# Side-chain swaps in a nanobody against the archaeal UPF0235 protein DWC01_06630

How does a binder grip a surface that is both greasy and charged? This site on the archaeal UPF0235 protein DWC01_06630 sets a loop tryptophan among arginines, lysines and small polar residues. Covering the ring can be favourable, but its polar neighbours need compensation for any water they lose.

Target sequence: MDLGRCLTSTLDGAVVLDVEVQPGSTRQGVTGYNKWRSRLCVAVRVEAKQGQANQALVHVLAAQFGIKVAQIEVSTGHRSKQKSLRITASTHTELLERMRVLVEAVQ

Starting nanobody: QLQLVESGGGLVQAGGSLRLSCTASGSFYAMGWFRQGPGKEREFVAVIRVDDGDRYYVDSVKGRFTISRDNAKNTLYLQMNSLKSEDTAVYYCAAEVSPYDDEDYWGKGTRVTVSS

Computed backbone of the complex, before any changes:
Amino acid sequence: MDLGRCLTSTLDGAVVLDVEVQPGSTRQGVTGYNKWRSRLCVAVRVEAKQGQANQALVHVLAAQFGIKVAQIEVSTGHRSKQKSLRITASTHTELLERMRVLVEAVQ
Amino acid sequence: QLQLVESGGGLVQAGGSLRLSCTASGSFYAMGWFRQGPGKEREFVAVIRVDDGDRYYVDSVKGRFTISRDNAKNTLYLQMNSLKSEDTAVYYCAAEVSPYDDEDYWGKGTRVTVSS
């Protein structure tokens, strides 16, 4: 499975992760991968209003990636289900391996 | 508003080839193909990104299908070779106008039937 299409290394050493967010879900966490959009699928329980989904997304992914909340932030798509996150705590290789485990666990 | 018009579907014998076309009326970030077989959910087939021409395929069609586009005609193609009966489906053109747009855009579909 080629999950690497949702990860981009930056010249300053961070990694950008492209996600598709489902707010207002009964599930919370990584739910799969959208091959059409090349985005990691993530569900959060909070509704998509007043910026709550962005904060929930950051907390959920920090927990699932085993990193600190301060090391992950929404960089693009603040008002869209299609978002990008900047991650400073992990390498491209480390995140790719962790994402592969998470996606396989929900299949 | 983006409009997508597919053509090129038809009846073909197994092992044969067919080329689908999809003409778009506007600008897009990515275009691709989905298909829906009898009694099945719509599934992803292939995508091409406009900016870099990067292409990706579902595993079941790799090596047999080729996605491409003609910028001058704003037209997407799907070349389908070595067709199998399991490729029988309605094929839908799809488009993504912006990477942060929540909506995907769909054509009406074109039917492909692969006979034994």

All structures and effects on binding described here come from computational prediction, not from laboratory tests. Residues are numbered sequentially along each chain, without an antibody numbering scheme. Every swap is in the nanobody, and each mutant is built on and compared with the current lead, the best design so far.

## Phenylalanine in place of Ala95, tryptophan in place of Pro99

Is this pair predicted to be affinity-enhancing, affinity-reducing or affinity-neutral?

Result: Strongly affinity-reducing, by prediction. Ala95 grazes target Trp36, and Pro99 makes a backbone hydrogen bond to target Arg39. The mutant cannot be placed reliably. Added bulk may be responsible, at either position or both.

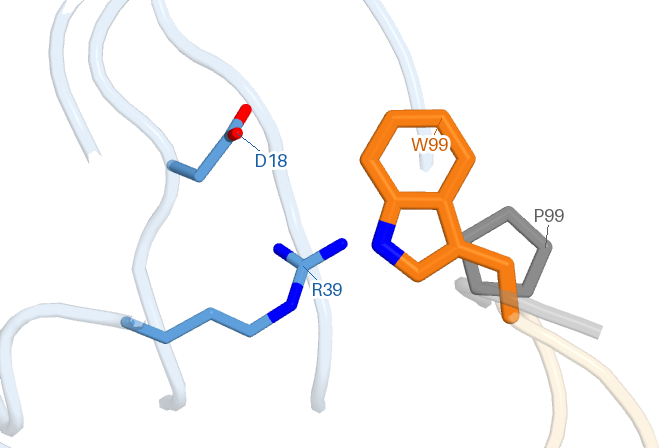
Tryptophan (orange) in place of Pro99 (gray), with target Asp18 and Arg39 (blue). Throughout, dashed lines are the polar contacts of just the one model drawn; the text follows the consensus of the predictions, so the two can differ.

## Threonine in place of Arg55

Is this swap harmful or helpful to the modelled complex?

Result: Helpful, and the mutant becomes the current lead. Both residues only brush target Arg5, so the contacts do not explain the gain.

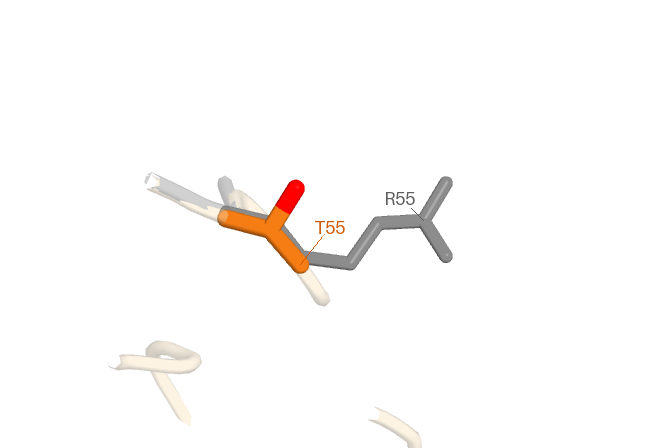
Threonine in place of Arg55, with no target residue close enough to draw.

## Threonine in place of Asp102, histidine in place of Asp104

Tighter or looser predicted binding after these swaps?

Result: Much looser in the model. Asp102 hydrogen-bonds to target Ser80 and the Lys81 backbone, while Asp104 hydrogen-bonds to target Trp36 and forms a salt bridge with Arg37. Without them, no dependable arrangement emerges. This basic patch probably favours acids, though the pair cannot show which matters more.

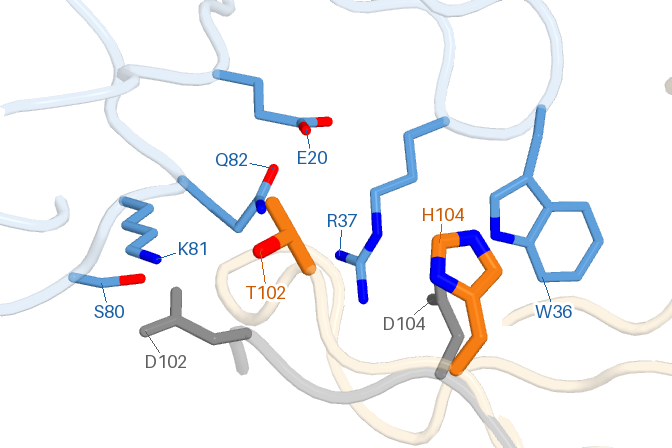
Threonine in place of Asp102 and histidine in place of Asp104, overlaid on the current lead's pose, with target Trp36, Arg37, Ser80 and Lys81.

## Isoleucine in place of Asp104

What is the verdict: a help, a hindrance or neither for predicted binding?

Result: A major hindrance, leaving the modelled complex uncertain. Isoleucine could in principle lie against target Trp36, but it can neither accept the ring's hydrogen bond nor pair with target Arg37. Hydrophobic contact alone appears insufficient here.

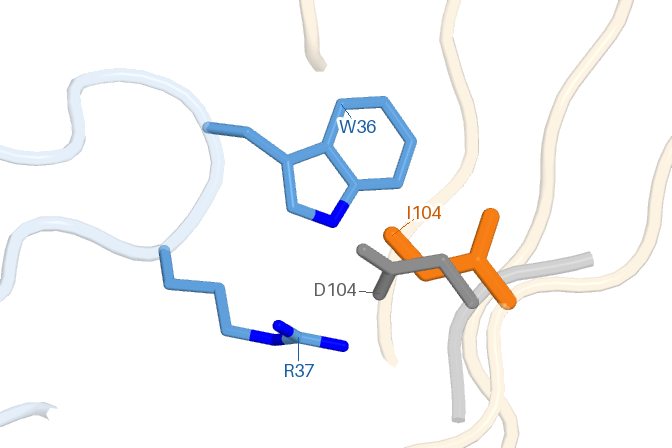
Isoleucine in place of Asp104, with target Trp36 and Arg37.

## Phenylalanine in place of Tyr100

Does this swap enhance predicted affinity, reduce it or leave it alone?

Result: It reduces predicted affinity. Phenylalanine still rests against target Thr76, Gln82 and Lys83 and keeps the backbone hydrogen bond to Ser80. The hydrogen bond to target Ser84 disappears with the hydroxyl, which likely explains the cost.

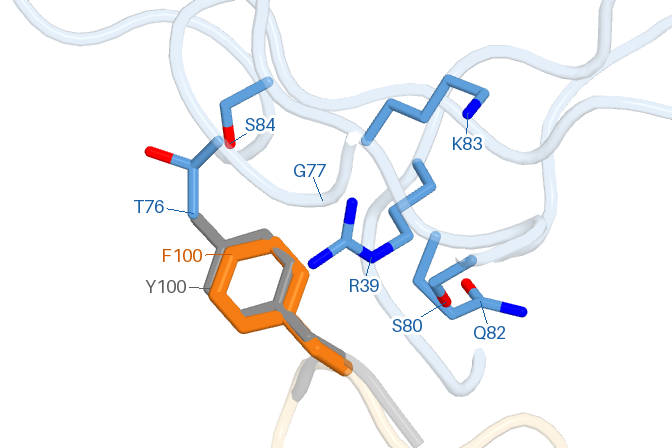
Phenylalanine in place of Tyr100, with target Thr76, Ser80, Gln82, Lys83 and Ser84.

## Tyrosine in place of Val47, lysine in place of Tyr56

Do these swaps harm or help the predicted complex?

Result: They harm it severely. Val47 sits against target Trp36, while Tyr56 lies along target Asp2, Arg5 and Lys35 and hydrogen-bonds to the Asp2 backbone. The mutant finds no convincing fit. Crowding of the tryptophan and repulsion of the new lysine are both plausible causes.

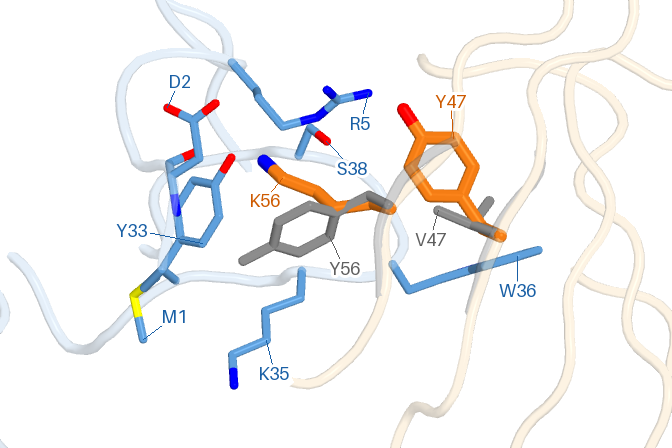
Tyrosine in place of Val47 and lysine in place of Tyr56, overlaid on the current lead's pose, with target Asp2, Arg5, Lys35 and Trp36.

## Tyrosine in place of Glu96

Is binding expected to tighten or loosen?

Result: It is expected to tighten, and the swap is carried forward. Glutamate contacts target Trp36 and Arg37, forming a salt bridge with the latter. Tyrosine gives up the bridge but keeps both contacts. Its broad ring may suit the flat indole and guanidinium groups better.

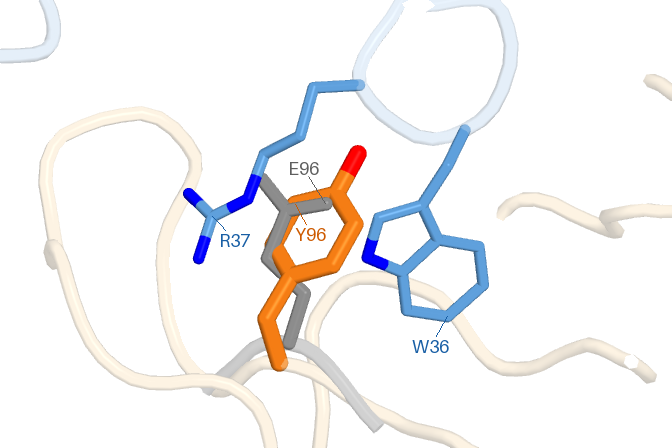
Tyrosine in place of Glu96, with target Trp36 and Arg37.

## Glutamate in place of Asp104

A help, a hindrance or neither for modelled binding?

Result: A hindrance. Glutamate preserves the hydrogen bond and packing with target Trp36 and the salt bridge with Arg37. New contacts appear, including a salt bridge from binder Asp59 to target Lys35, but binder Tyr100 loses its packing against target Thr76, Gln82 and Lys83. The extra methylene may displace the binder's loop, so length seems to matter alongside charge.

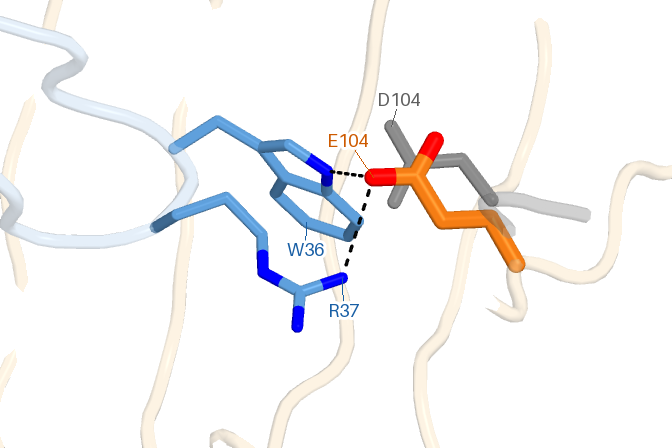
Glutamate in place of Asp104, with target Trp36 and Arg37.

## Alanine in place of Asp51, glycine in place of Ser98

How would you categorise this pair: enhancing, reducing or neutral for computed affinity?

Result: Enhancing, so both swaps join the current lead. Position 51 has no lasting target contact before or after, and position 98 only skims target Arg37. Binder Arg49 now lies near the similarly charged target Arg5. None of this explains the gain, and neither swap can be credited alone.

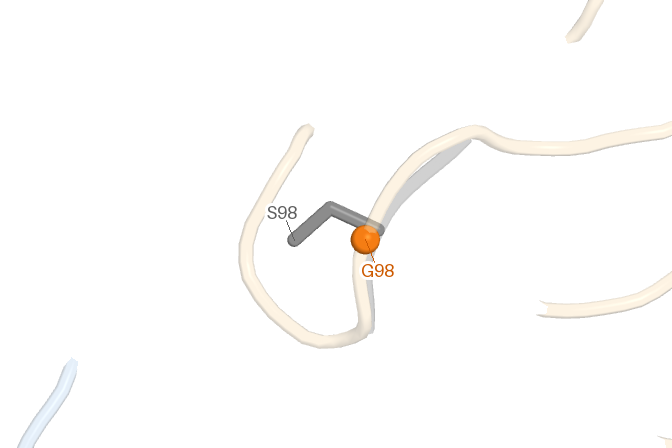
Glycine in place of Ser98, with no target residue near enough to show.

## Histidine in place of Asp102

Harmful or helpful to the computed complex?

Result: Very harmful. Histidine retains a backbone hydrogen bond to target Arg37 but loses the hydrogen bonds to Ser80 and the Lys81 backbone, along with the packing on Lys81. A compact carboxylate probably fits this target loop as a larger ring cannot.

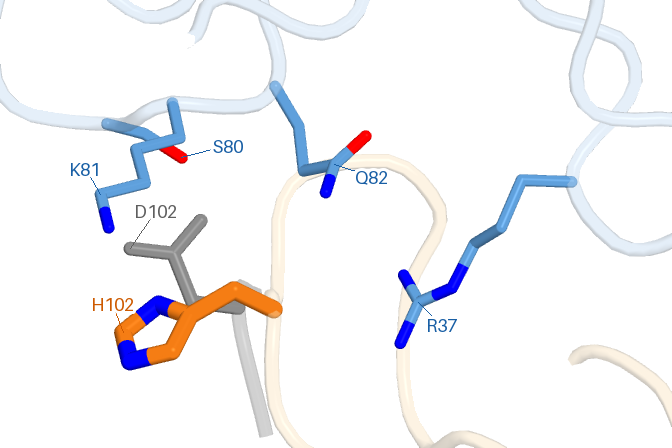
Histidine in place of Asp102, with target Arg37, Ser80, Lys81 and Gln82.

## Histidine in place of Pro99, glutamate in place of Tyr100

Tighter or looser in the prediction?

Result: Predicted binding is looser. Histidine keeps the backbone bond to target Arg39 and adds hydrogen bonds to Asp18 and Arg39. Glutamate hydrogen-bonds to target Thr76 but lacks tyrosine's packing on Gln82, Lys83 and Ser84 and its bond to Ser84. Those losses may outweigh the additions, although removing the rigid proline could also contribute.

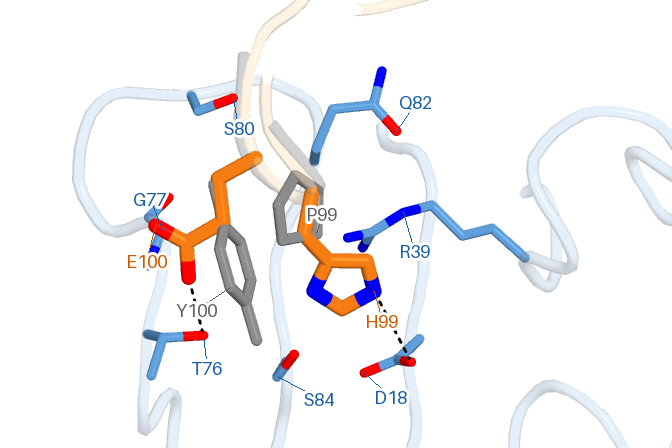
Histidine in place of Pro99 and glutamate in place of Tyr100, with target Asp18, Arg39, Thr76, Gln82 and Ser84.

## Tyrosine in place of Met31, arginine in place of Tyr56

What is your verdict on this pair for predicted binding: help, hindrance or neither?

Result: Neither, really, and the current lead stays. Position 31 hardly reaches target Trp36 in either form. Arg56 still lies against target Asp2 and Arg5, but loses the Asp2 backbone bond and the Lys35 contact, and brings positive charge near Arg5. Position 56 seems tolerant, unless the two swaps offset each other.

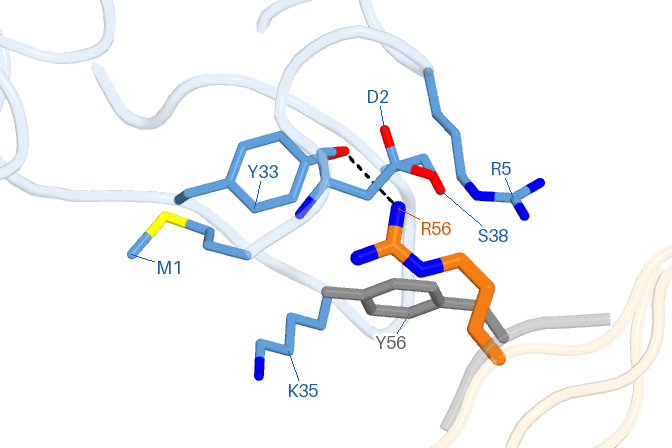
Arginine in place of Tyr56, with target Asp2, Arg5 and Lys35.

## Phenylalanine in place of Tyr56

In the model, is this swap affinity-enhancing, affinity-reducing or affinity-neutral?

Result: Roughly neutral for predicted affinity, and not adopted. The ring still covers target Asp2, Arg5 and Lys35, while the hydrogen bond to the Asp2 backbone goes. Unlike the hydroxyl of binder Tyr100, this one appears dispensable.

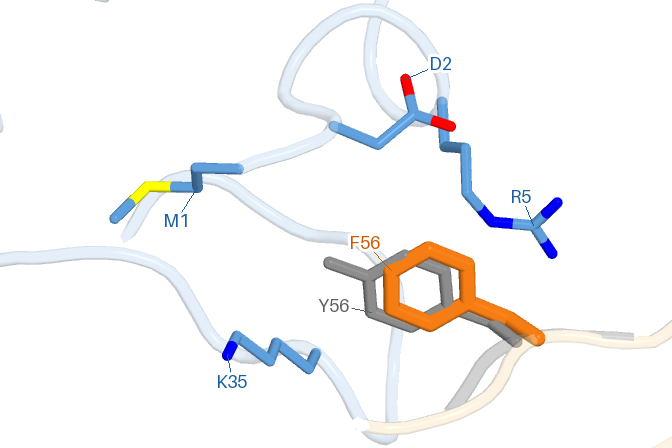
Phenylalanine in place of Tyr56, with target Met1, Asp2, Arg5 and Lys35.

## Threonine in place of Arg49

Is the modelled complex harmed or helped?

Result: Greatly harmed. Threonine removes a positive charge beside target Arg5 and scarcely touches that residue. Binder Tyr96 and Asp101 gain contacts with target Gln82, but Pro99 loses its bond to target Arg39, and Tyr100 loses target Thr76 and Ser80. Despite its awkward charge, Arg49 may help hold the binding loop in position.

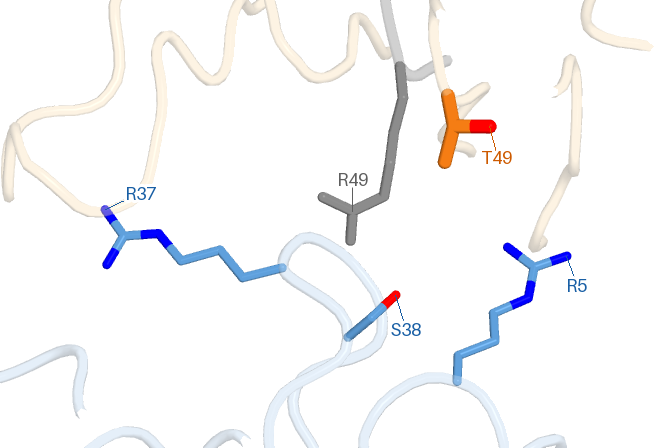
Threonine in place of Arg49, with target Arg5, Arg37 and Ser38.

## Isoleucine in place of Gly32

Does computed binding become tighter or looser?

Result: Far looser, as computed. Glycine barely reaches target Trp36, whereas isoleucine presses against it. However, binder Ala94 loses that ring, and Tyr56 loses its bond to target Asp2 and its packing on Arg5. The space glycine leaves may be needed to seat the tryptophan.

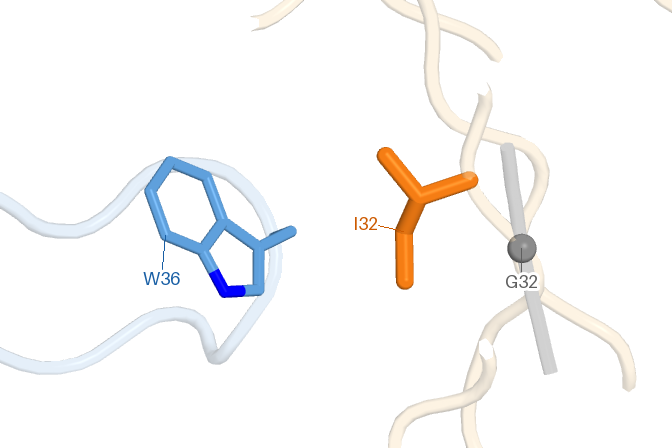
Isoleucine in place of Gly32, with target Trp36.

## Serine in place of both Asp54 and Asp101

Would you call these swaps a help, a hindrance or neither for predicted binding?

Result: A large hindrance. At position 54, a salt bridge with target Arg5 becomes a hydrogen bond, and binder Asp52 takes up the bridge. The backbone bond from position 101 moves from target Arg37 to Gln82. Binder Pro99 also loses target Arg39, and Tyr100 loses target Thr76. This suggests a wider rearrangement, which cannot be assigned to either swap alone.

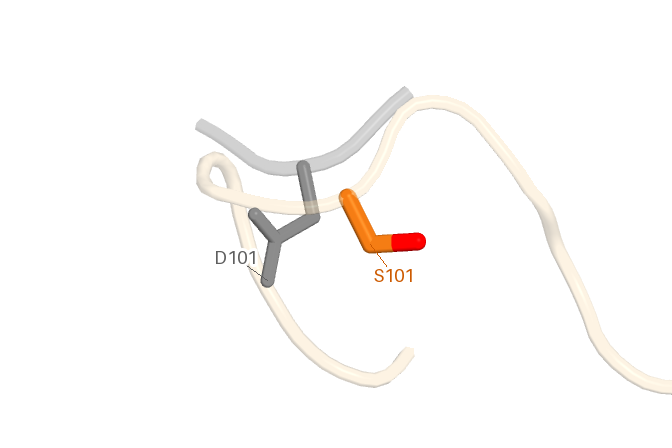
Serine in place of Asp101, with no target residue close enough to draw.

## What this target wants from a binder

The best design carries threonine in place of Arg55, tyrosine in place of Glu96, alanine in place of Asp51 and glycine in place of Ser98. It is predicted to bind far better than the starting nanobody, with a confidently modelled interface.

Final nanobody: QLQLVESGGGLVQAGGSLRLSCTASGSFYAMGWFRQGPGKEREFVAVIRVADGDTYYVDSVKGRFTISRDNAKNTLYLQMNSLKSEDTAVYYCAAYVGPYDDEDYWGKGTRVTVSS

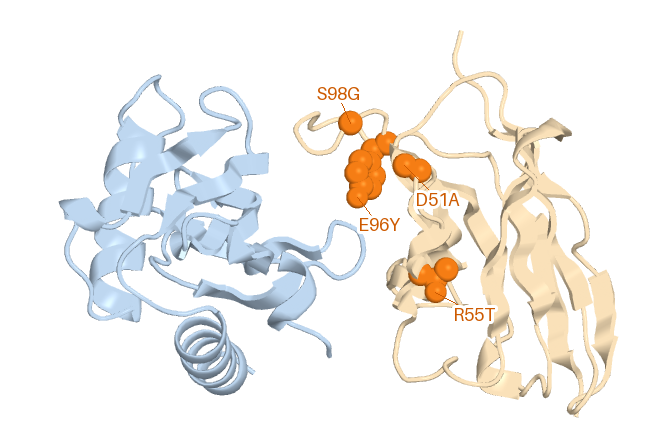
The final complex, with the target pale blue, the binder pale orange and side chains that differ from the start as orange spheres.

The predictions favour a hydrophobic cradle for target Trp36, built from binder Phe34, Phe44, Val47, Ala94 and Tyr96, with Gly32 leaving room. They also favour precise polar partners: a short acid at 104 for target Trp36 and Arg37, another at 102 for target Ser80 and Lys81, and tyrosine at 100, whose hydroxyl reaches target Ser84. Backbone hydrogen bonds from binder residues 99 to 103 fasten this loop to target Arg37, Arg39 and Ser80.

Near target Arg5, the predictions support keeping binder Arg49 and, less certainly, Asp54, while position 56 accepts tyrosine or phenylalanine. They disfavour bulk at 32, removing the acid at 102 or 104, and lengthening the one at 104. A new contact or a relieved repulsion appears to be a poor trade when it disturbs the seating of binder Tyr100.